Substitutions in a minibinder against a Paenibacillus immunity protein

The target was the Immunity MXAN-0049 protein domain-containing protein from Paenibacillus, possibly a single domain of it.

Target sequence: MAVEYFSLEHDQRLEAIGSSITFPEQVVQGFEHAEDSRTVFVKPERKQGYSCIIEHPVFLVSDEIQRIFSGFAPNMKSKTVHVINPNISSQDTYYLLDIPEIDCISSTHATIEKGFVKKLVIREEPVENQPIFKIKSLIRPSLVVRLDVAEALLRTSLYGLKIQRILTEAGVEHE

Starting binder sequence: MRLPDVNFVIPVPDHPLAIALFKKIENEKLKIKGVEKHEGFLYVSIRIKSYNEEDIEEDIRKAFEVGPEVVRLN

All structures and binding effects were predicted from computer models of the interface, and none was measured.

1. The starting design, which served as the baseline, had no reliable placement on the target and hence no assignable contacts. The substitution p.Ser45Ala removed a hydroxyl from the binder's third strand. Its predicted effect was reduced target engagement. The variant also lacked a reliable placement, so no contact explained the decline.

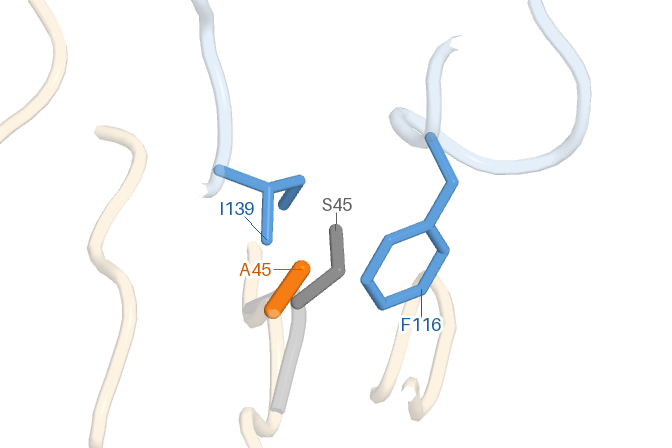
The p.Ser45Ala site near target Phe116 and Ile139, with the old binder overlaid on the new pose (old side chain gray, new orange, target residues blue). Only one of the repeated predictions is pictured each time, with dashes for its possible hydrogen bonds; the discussion ignores those that don't recur across predictions.

2. The variant p.Phe8Tyr/Glu36Phe/Ser45Ile/Asn74Glu altered all three binder strands and the final residue, none with known contacts. Against the baseline, it was predicted to bind more weakly. Adding hydrophobic bulk at positions 36 and 45 had not produced a credible complex.

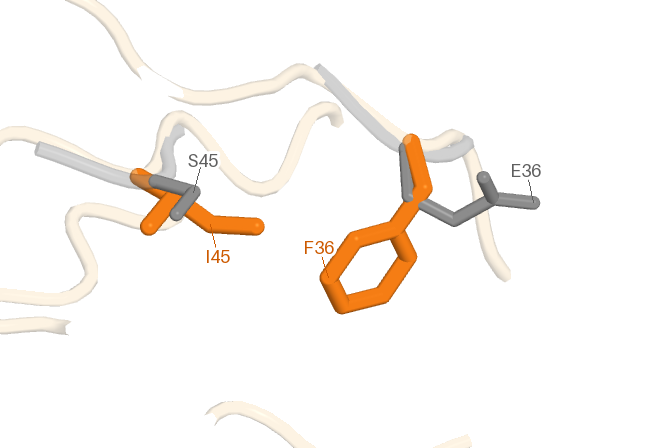
The p.Glu36Phe/Ser45Ile sites, with the old binder overlaid on the new pose and no target residue close enough to draw.

3. In p.Asn7Thr/Phe8Glu/Lys33Phe/Asn74Pro, the binder's first strand traded an aromatic ring for a charge and its second did the reverse. The original residues had no established partners. Predicted binding after these substitutions was weaker. Docking remained uncertain, and the four effects could not be separated.

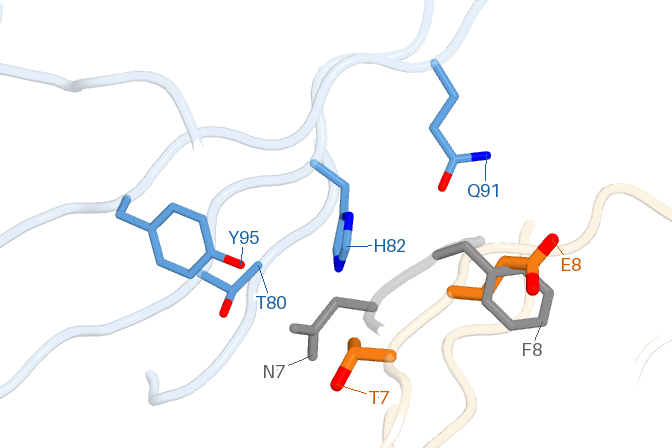
The p.Asn7Thr/Phe8Glu sites with target Thr80, His82, Gln91 and Tyr95.

4. The substitution p.Pro68Lys replaced a rigid residue without known contacts in the binder's second helix. When assessed, the variant was predicted to underperform the baseline. It found no dependable pose, leaving the cause unclear.

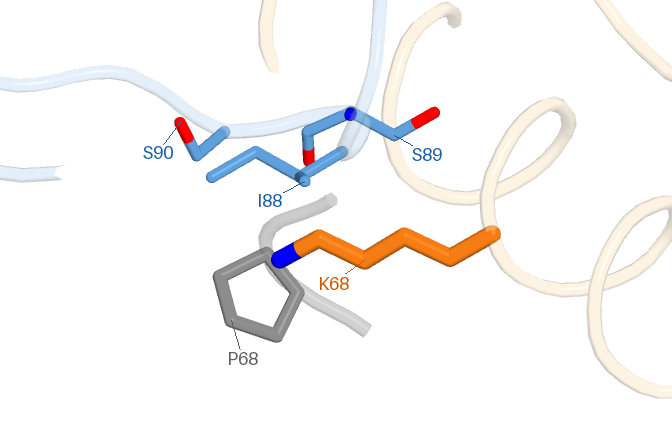
The p.Pro68Lys site near target Ile88, Ser89 and Ser90, with the old binder overlaid on the new pose.

5. The variant p.Lys33Met/Glu36Arg/Tyr43Asn/Ser45Lys redistributed charge and removed an aromatic ring across the binder's second and third strands, where contacts were undefined. Computed binding went down relative to the baseline. No trustworthy interface emerged to account for this.

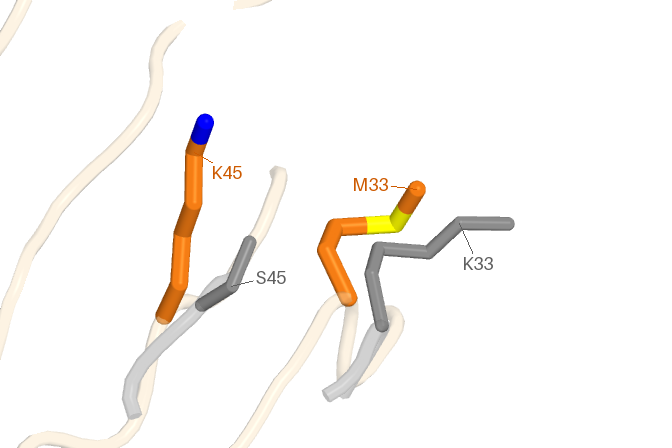
The p.Lys33Met/Ser45Lys sites, with the old binder overlaid on the new pose and no target residue close enough to draw.

6. With p.Val9Trp, a compact residue of the binder's first strand, lacking an assigned partner, became a large aromatic one. The modelled effect was a reduction in target engagement. Valine generally suits strands well, but without a settled pose the cause could not be identified.

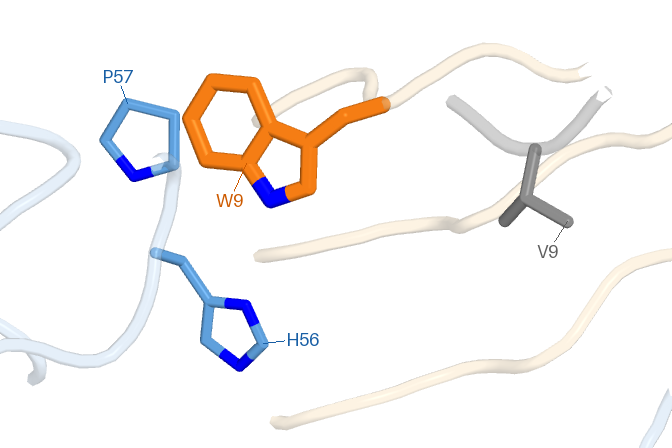
The p.Val9Trp site near target His56 and Pro57, with the old binder overlaid on the new pose.

7. The variant p.Val9Ala/Lys33Arg/Glu36Leu/Leu73Glu changed three strand residues and one in the binder's second helix, again without defined contacts. Compared with the baseline, it was expected to bind less tightly. Its placement stayed unresolved, and no single substitution could be blamed.

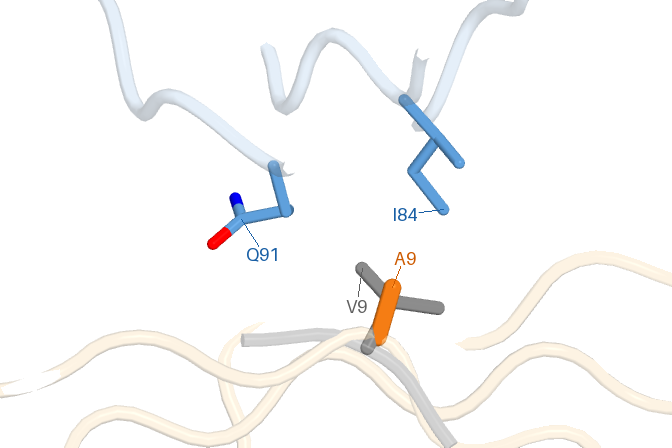
The p.Val9Ala site near target Ile84 and Gln91, with the old binder overlaid on the new pose.

8. The substitution p.Glu36Pro put proline in the binder's second strand, where the glutamate had no known partner. Binding afterward was computed to be weaker, and the pose was still uncertain. Proline lacks a backbone hydrogen-bond donor and may have disturbed the sheet.

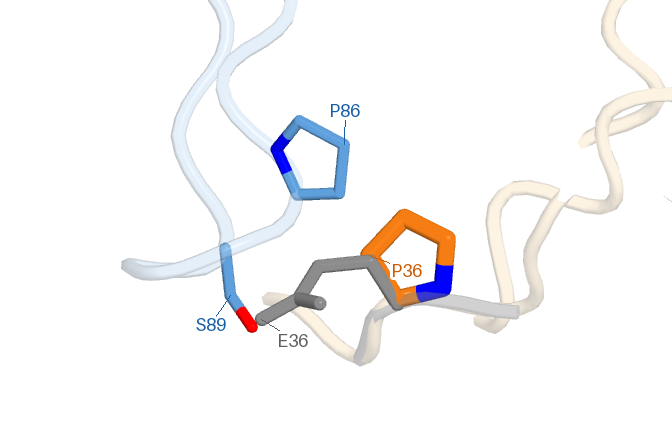
The p.Glu36Pro site near target Pro86 and Ser89, with the old binder overlaid on the new pose.

9. In the same strand, p.Lys33Tyr exchanged a positive charge of undefined role for an aromatic ring. On assessment, the variant fell short of the baseline in predicted binding. There was no convincing complex from which to read a reason.

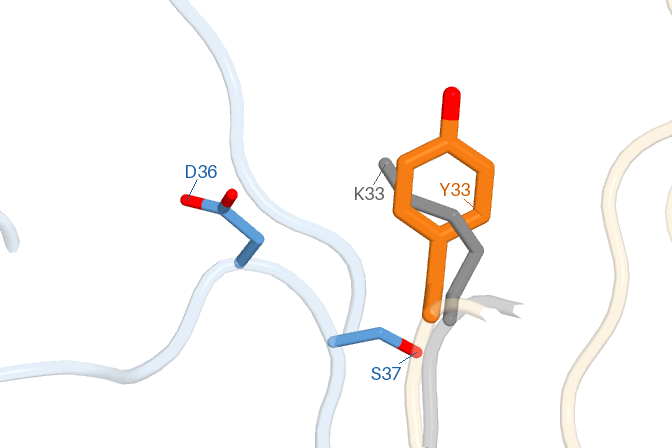
The p.Lys33Tyr site with target Asp36 and Ser37.

10. The substitution p.Ile60Lys replaced a hydrophobic residue in the binder's second helix, also without assignable contacts, with a charged one. Predicted binding rose sharply, and this variant became the baseline. The binder now had a defined pose, with its strands against the target's, yet Lys60 made no persistent contact. The benefit was presumably indirect, perhaps through altered helix packing or the discouragement of competing orientations.

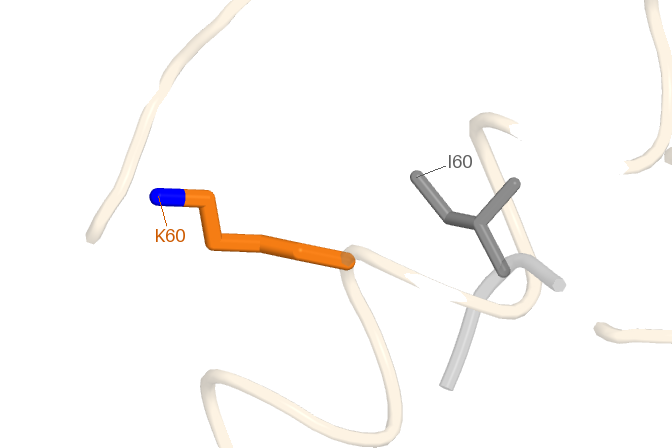
The p.Ile60Lys site, with the old binder overlaid on the new pose and no target residue close enough to draw.

11. On this Lys60 background, p.Glu58Arg reversed a nearby charge in the same helix. Glu58 had no lasting contact with the target. The predicted effect was greatly reduced engagement. Arg58 gained no steady partner, and the binder shifted position. Direct contacts did not explain this, although the helix's charge balance may have influenced docking.

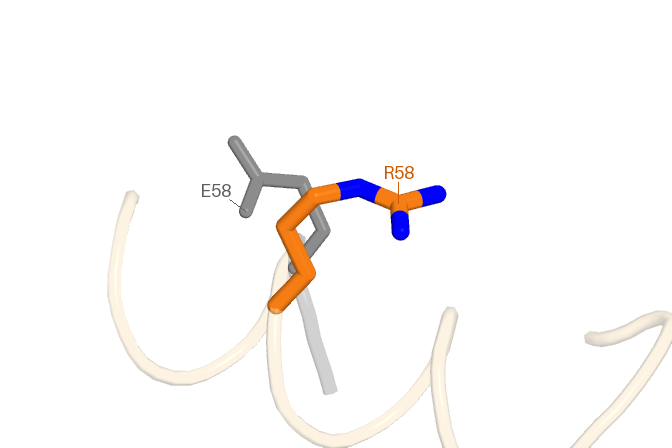
The p.Glu58Arg site, with the old binder overlaid on the new pose and no target residue close enough to draw.

12. The substitution p.His38Val altered a residue of the binder's second strand that rested against target Phe41. Relative to the baseline, the variant was predicted to bind far more weakly. The defined pose was lost. A short, branched valine probably could not reproduce the fit of histidine's flat ring against the phenylalanine.

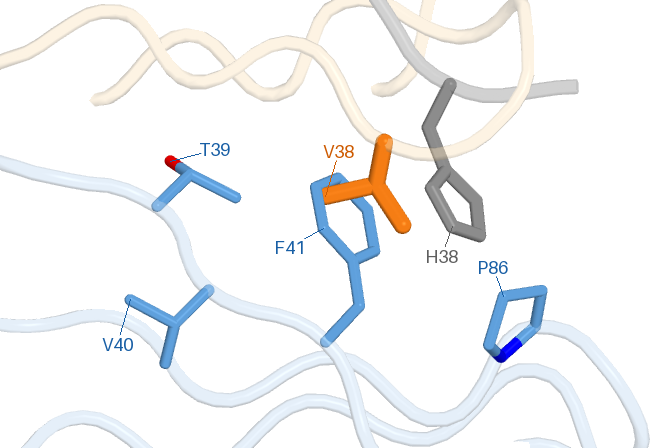
The p.His38Val site near target Thr39, Val40, Phe41 and Pro86, with the variant overlaid on the earlier design's pose.

13. Next came p.Phe8Leu/Glu26Val/His38Tyr/Ile46Phe. Binder His38 lay on target Phe41, and Phe8 grazed target His82 and Gln91, while Glu26 (in a loop) and Ile46 (in the third strand) had no regular partners. Modelled binding after these substitutions was much weaker, with no reliable pose. Tyrosine may have been too large at position 38, but the other substitutions could equally have been responsible.

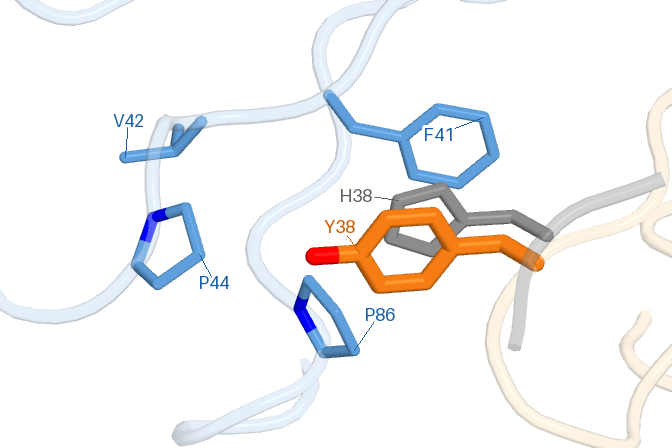
The p.His38Tyr site with target Phe41, Val42, Pro44 and Pro86.

14. The variant p.Asn7Tyr/Glu36Asp/Ser45Leu/Arg47His changed four contacting strand residues. Binder Asn7 packed against target Thr80 and hydrogen-bonded to Tyr95. Binder Glu36 lay against target Arg38, Thr39 and Phe41, forming a salt bridge with Arg38 and a hydrogen bond to the Thr39 backbone. Binder Ser45 hydrogen-bonded to target Ser37 and His82, and binder Arg47 paired with target Asp36. When assessed, the variant was predicted to underperform the baseline badly. It no longer docked reliably. The larger residues at 7 and 45 may have crowded the interface, though neither was tested alone.

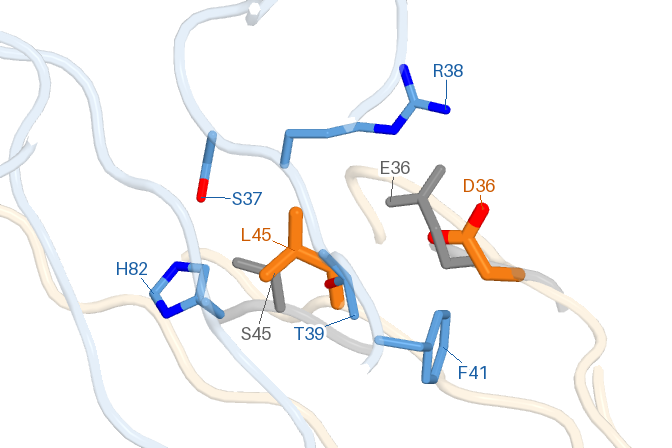
The p.Glu36Asp/Ser45Leu sites with target Ser37, Arg38, Thr39, Phe41 and His82.

15. In p.Pro4Ala/Phe8Tyr/Val9Tyr/Lys33Gln, the replaced binder residues all touched the target. Pro4 met Arg67, Phe8 brushed His82 and Gln91, and Lys33 formed a salt bridge with Asp36. Binder Val9 sat against target His82 and Ile84, with a backbone hydrogen bond to Gln91. Computed binding dropped steeply from the baseline, and the placement became uncertain. Crowding by tyrosine at position 9 and loss of the Lys33 charge were both plausible causes.

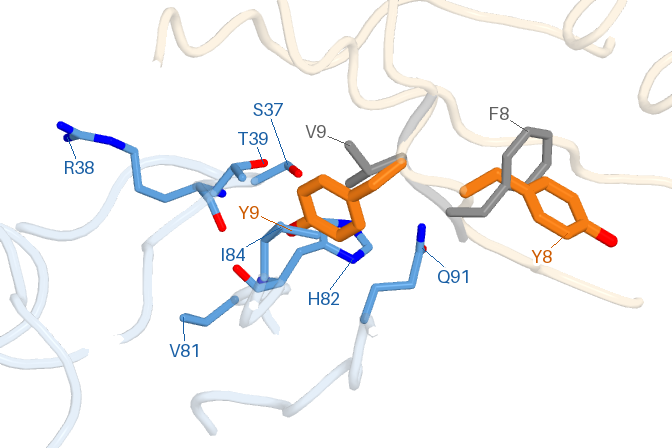
The p.Phe8Tyr/Val9Tyr sites near target residues including His82, Ile84 and Gln91, with the variant overlaid on the earlier design's pose.

16. The substitution p.Pro4Ile changed only the binder loop residue that leaned on Arg67, in a target helix. Predicted engagement was comparable to the baseline, which was retained. Ile4 had no consistent partner, suggesting that the contact with Arg67 contributed little.

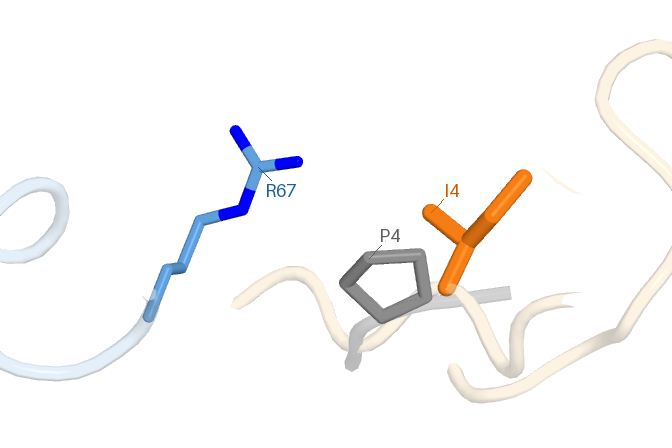
The p.Pro4Ile site with target Arg67.

17. The variant p.Asn7His/Glu36Ala/Ser45Ala/Lys49Arg replaced binder Asn7 (against target Thr80 and Tyr95), Glu36 (against target Arg38, Thr39 and Phe41), Ser45 (bonded to target Ser37 and His82) and the noncontacting loop residue Lys49. Versus the baseline, it was predicted to bind more tightly, and it was carried forward. His7 packed against target Thr80 and Tyr95, Ala36 nestled against Thr39 and Phe41, and Ala45 lightly touched Ser37, Thr39 and His82. Arg49 made no steady contact. The old side-chain hydrogen bonds were gone, as were the salt bridges from binder Glu36 and Arg47. Small residues may have let the sheets fit together with less cost for burying polar groups. No substitution could be credited individually, however, and p.Ser45Ala alone had lowered predicted binding in the poorly docked starting design.

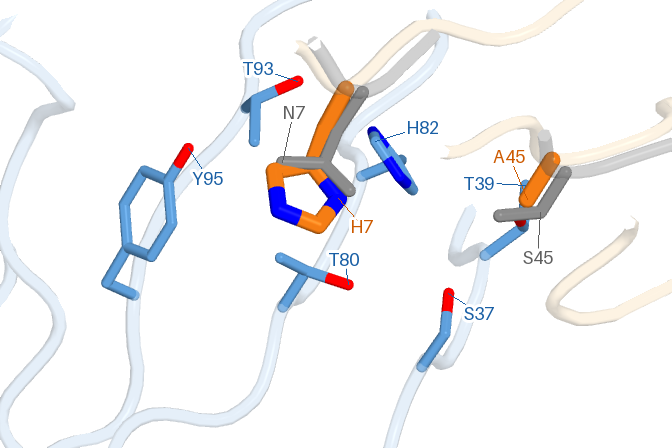
The p.Asn7His/Ser45Ala sites with target Ser37, Thr39, Thr80, His82, Thr93 and Tyr95.

The best design overall was p.Asn7His/Glu36Ala/Ser45Ala/Lys49Arg/Ile60Lys. It had a confidently modelled interface and far better predicted binding than the starting design.

Final binder sequence: MRLPDVHFVIPVPDHPLAIALFKKIENEKLKIKGVAKHEGFLYVAIRIRSYNEEDIEEDKRKAFEVGPEVVRLN

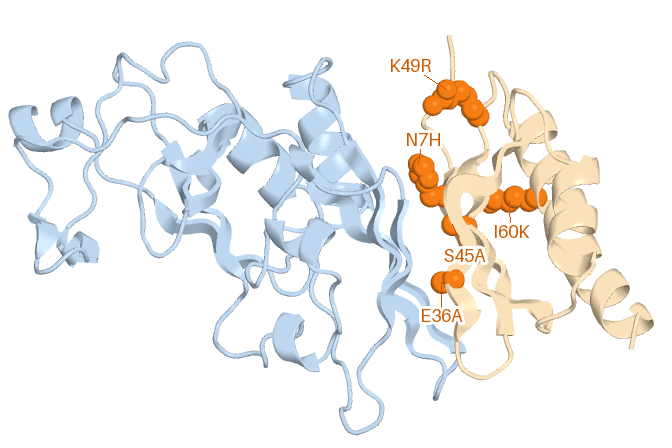
The whole final complex, with the target pale blue, the binder pale orange and side chains differing from the start as orange spheres.

For this target, the predictions favored a binder sheet packed closely against the target's strands. Target Phe41 was met by binder His38, Tyr43 and Ala36, with the histidine best supported as a requirement. Compact, hydrophobic binder Val9 covered target His82 and Ile84 and made a backbone hydrogen bond to Gln91, while Tyr43 also reached Ile84. A medium-sized ring at binder position 7 suited target Thr80 and Tyr95, and positively charged Lys33 complemented target Asp36. Small side chains at 36 and 45 fitted the best design, although their benefit was seen only in combination. The contact from Pro4 and the salt bridges from positions 36 and 47 appeared dispensable.

Away from the interface, the predictions favored Lys60 and retention of Glu58. They argued against valine at 38 and charge reversal at 58, and, less certainly because other substitutions accompanied them, against tyrosine at 7, 9 or 38 and leucine at 45.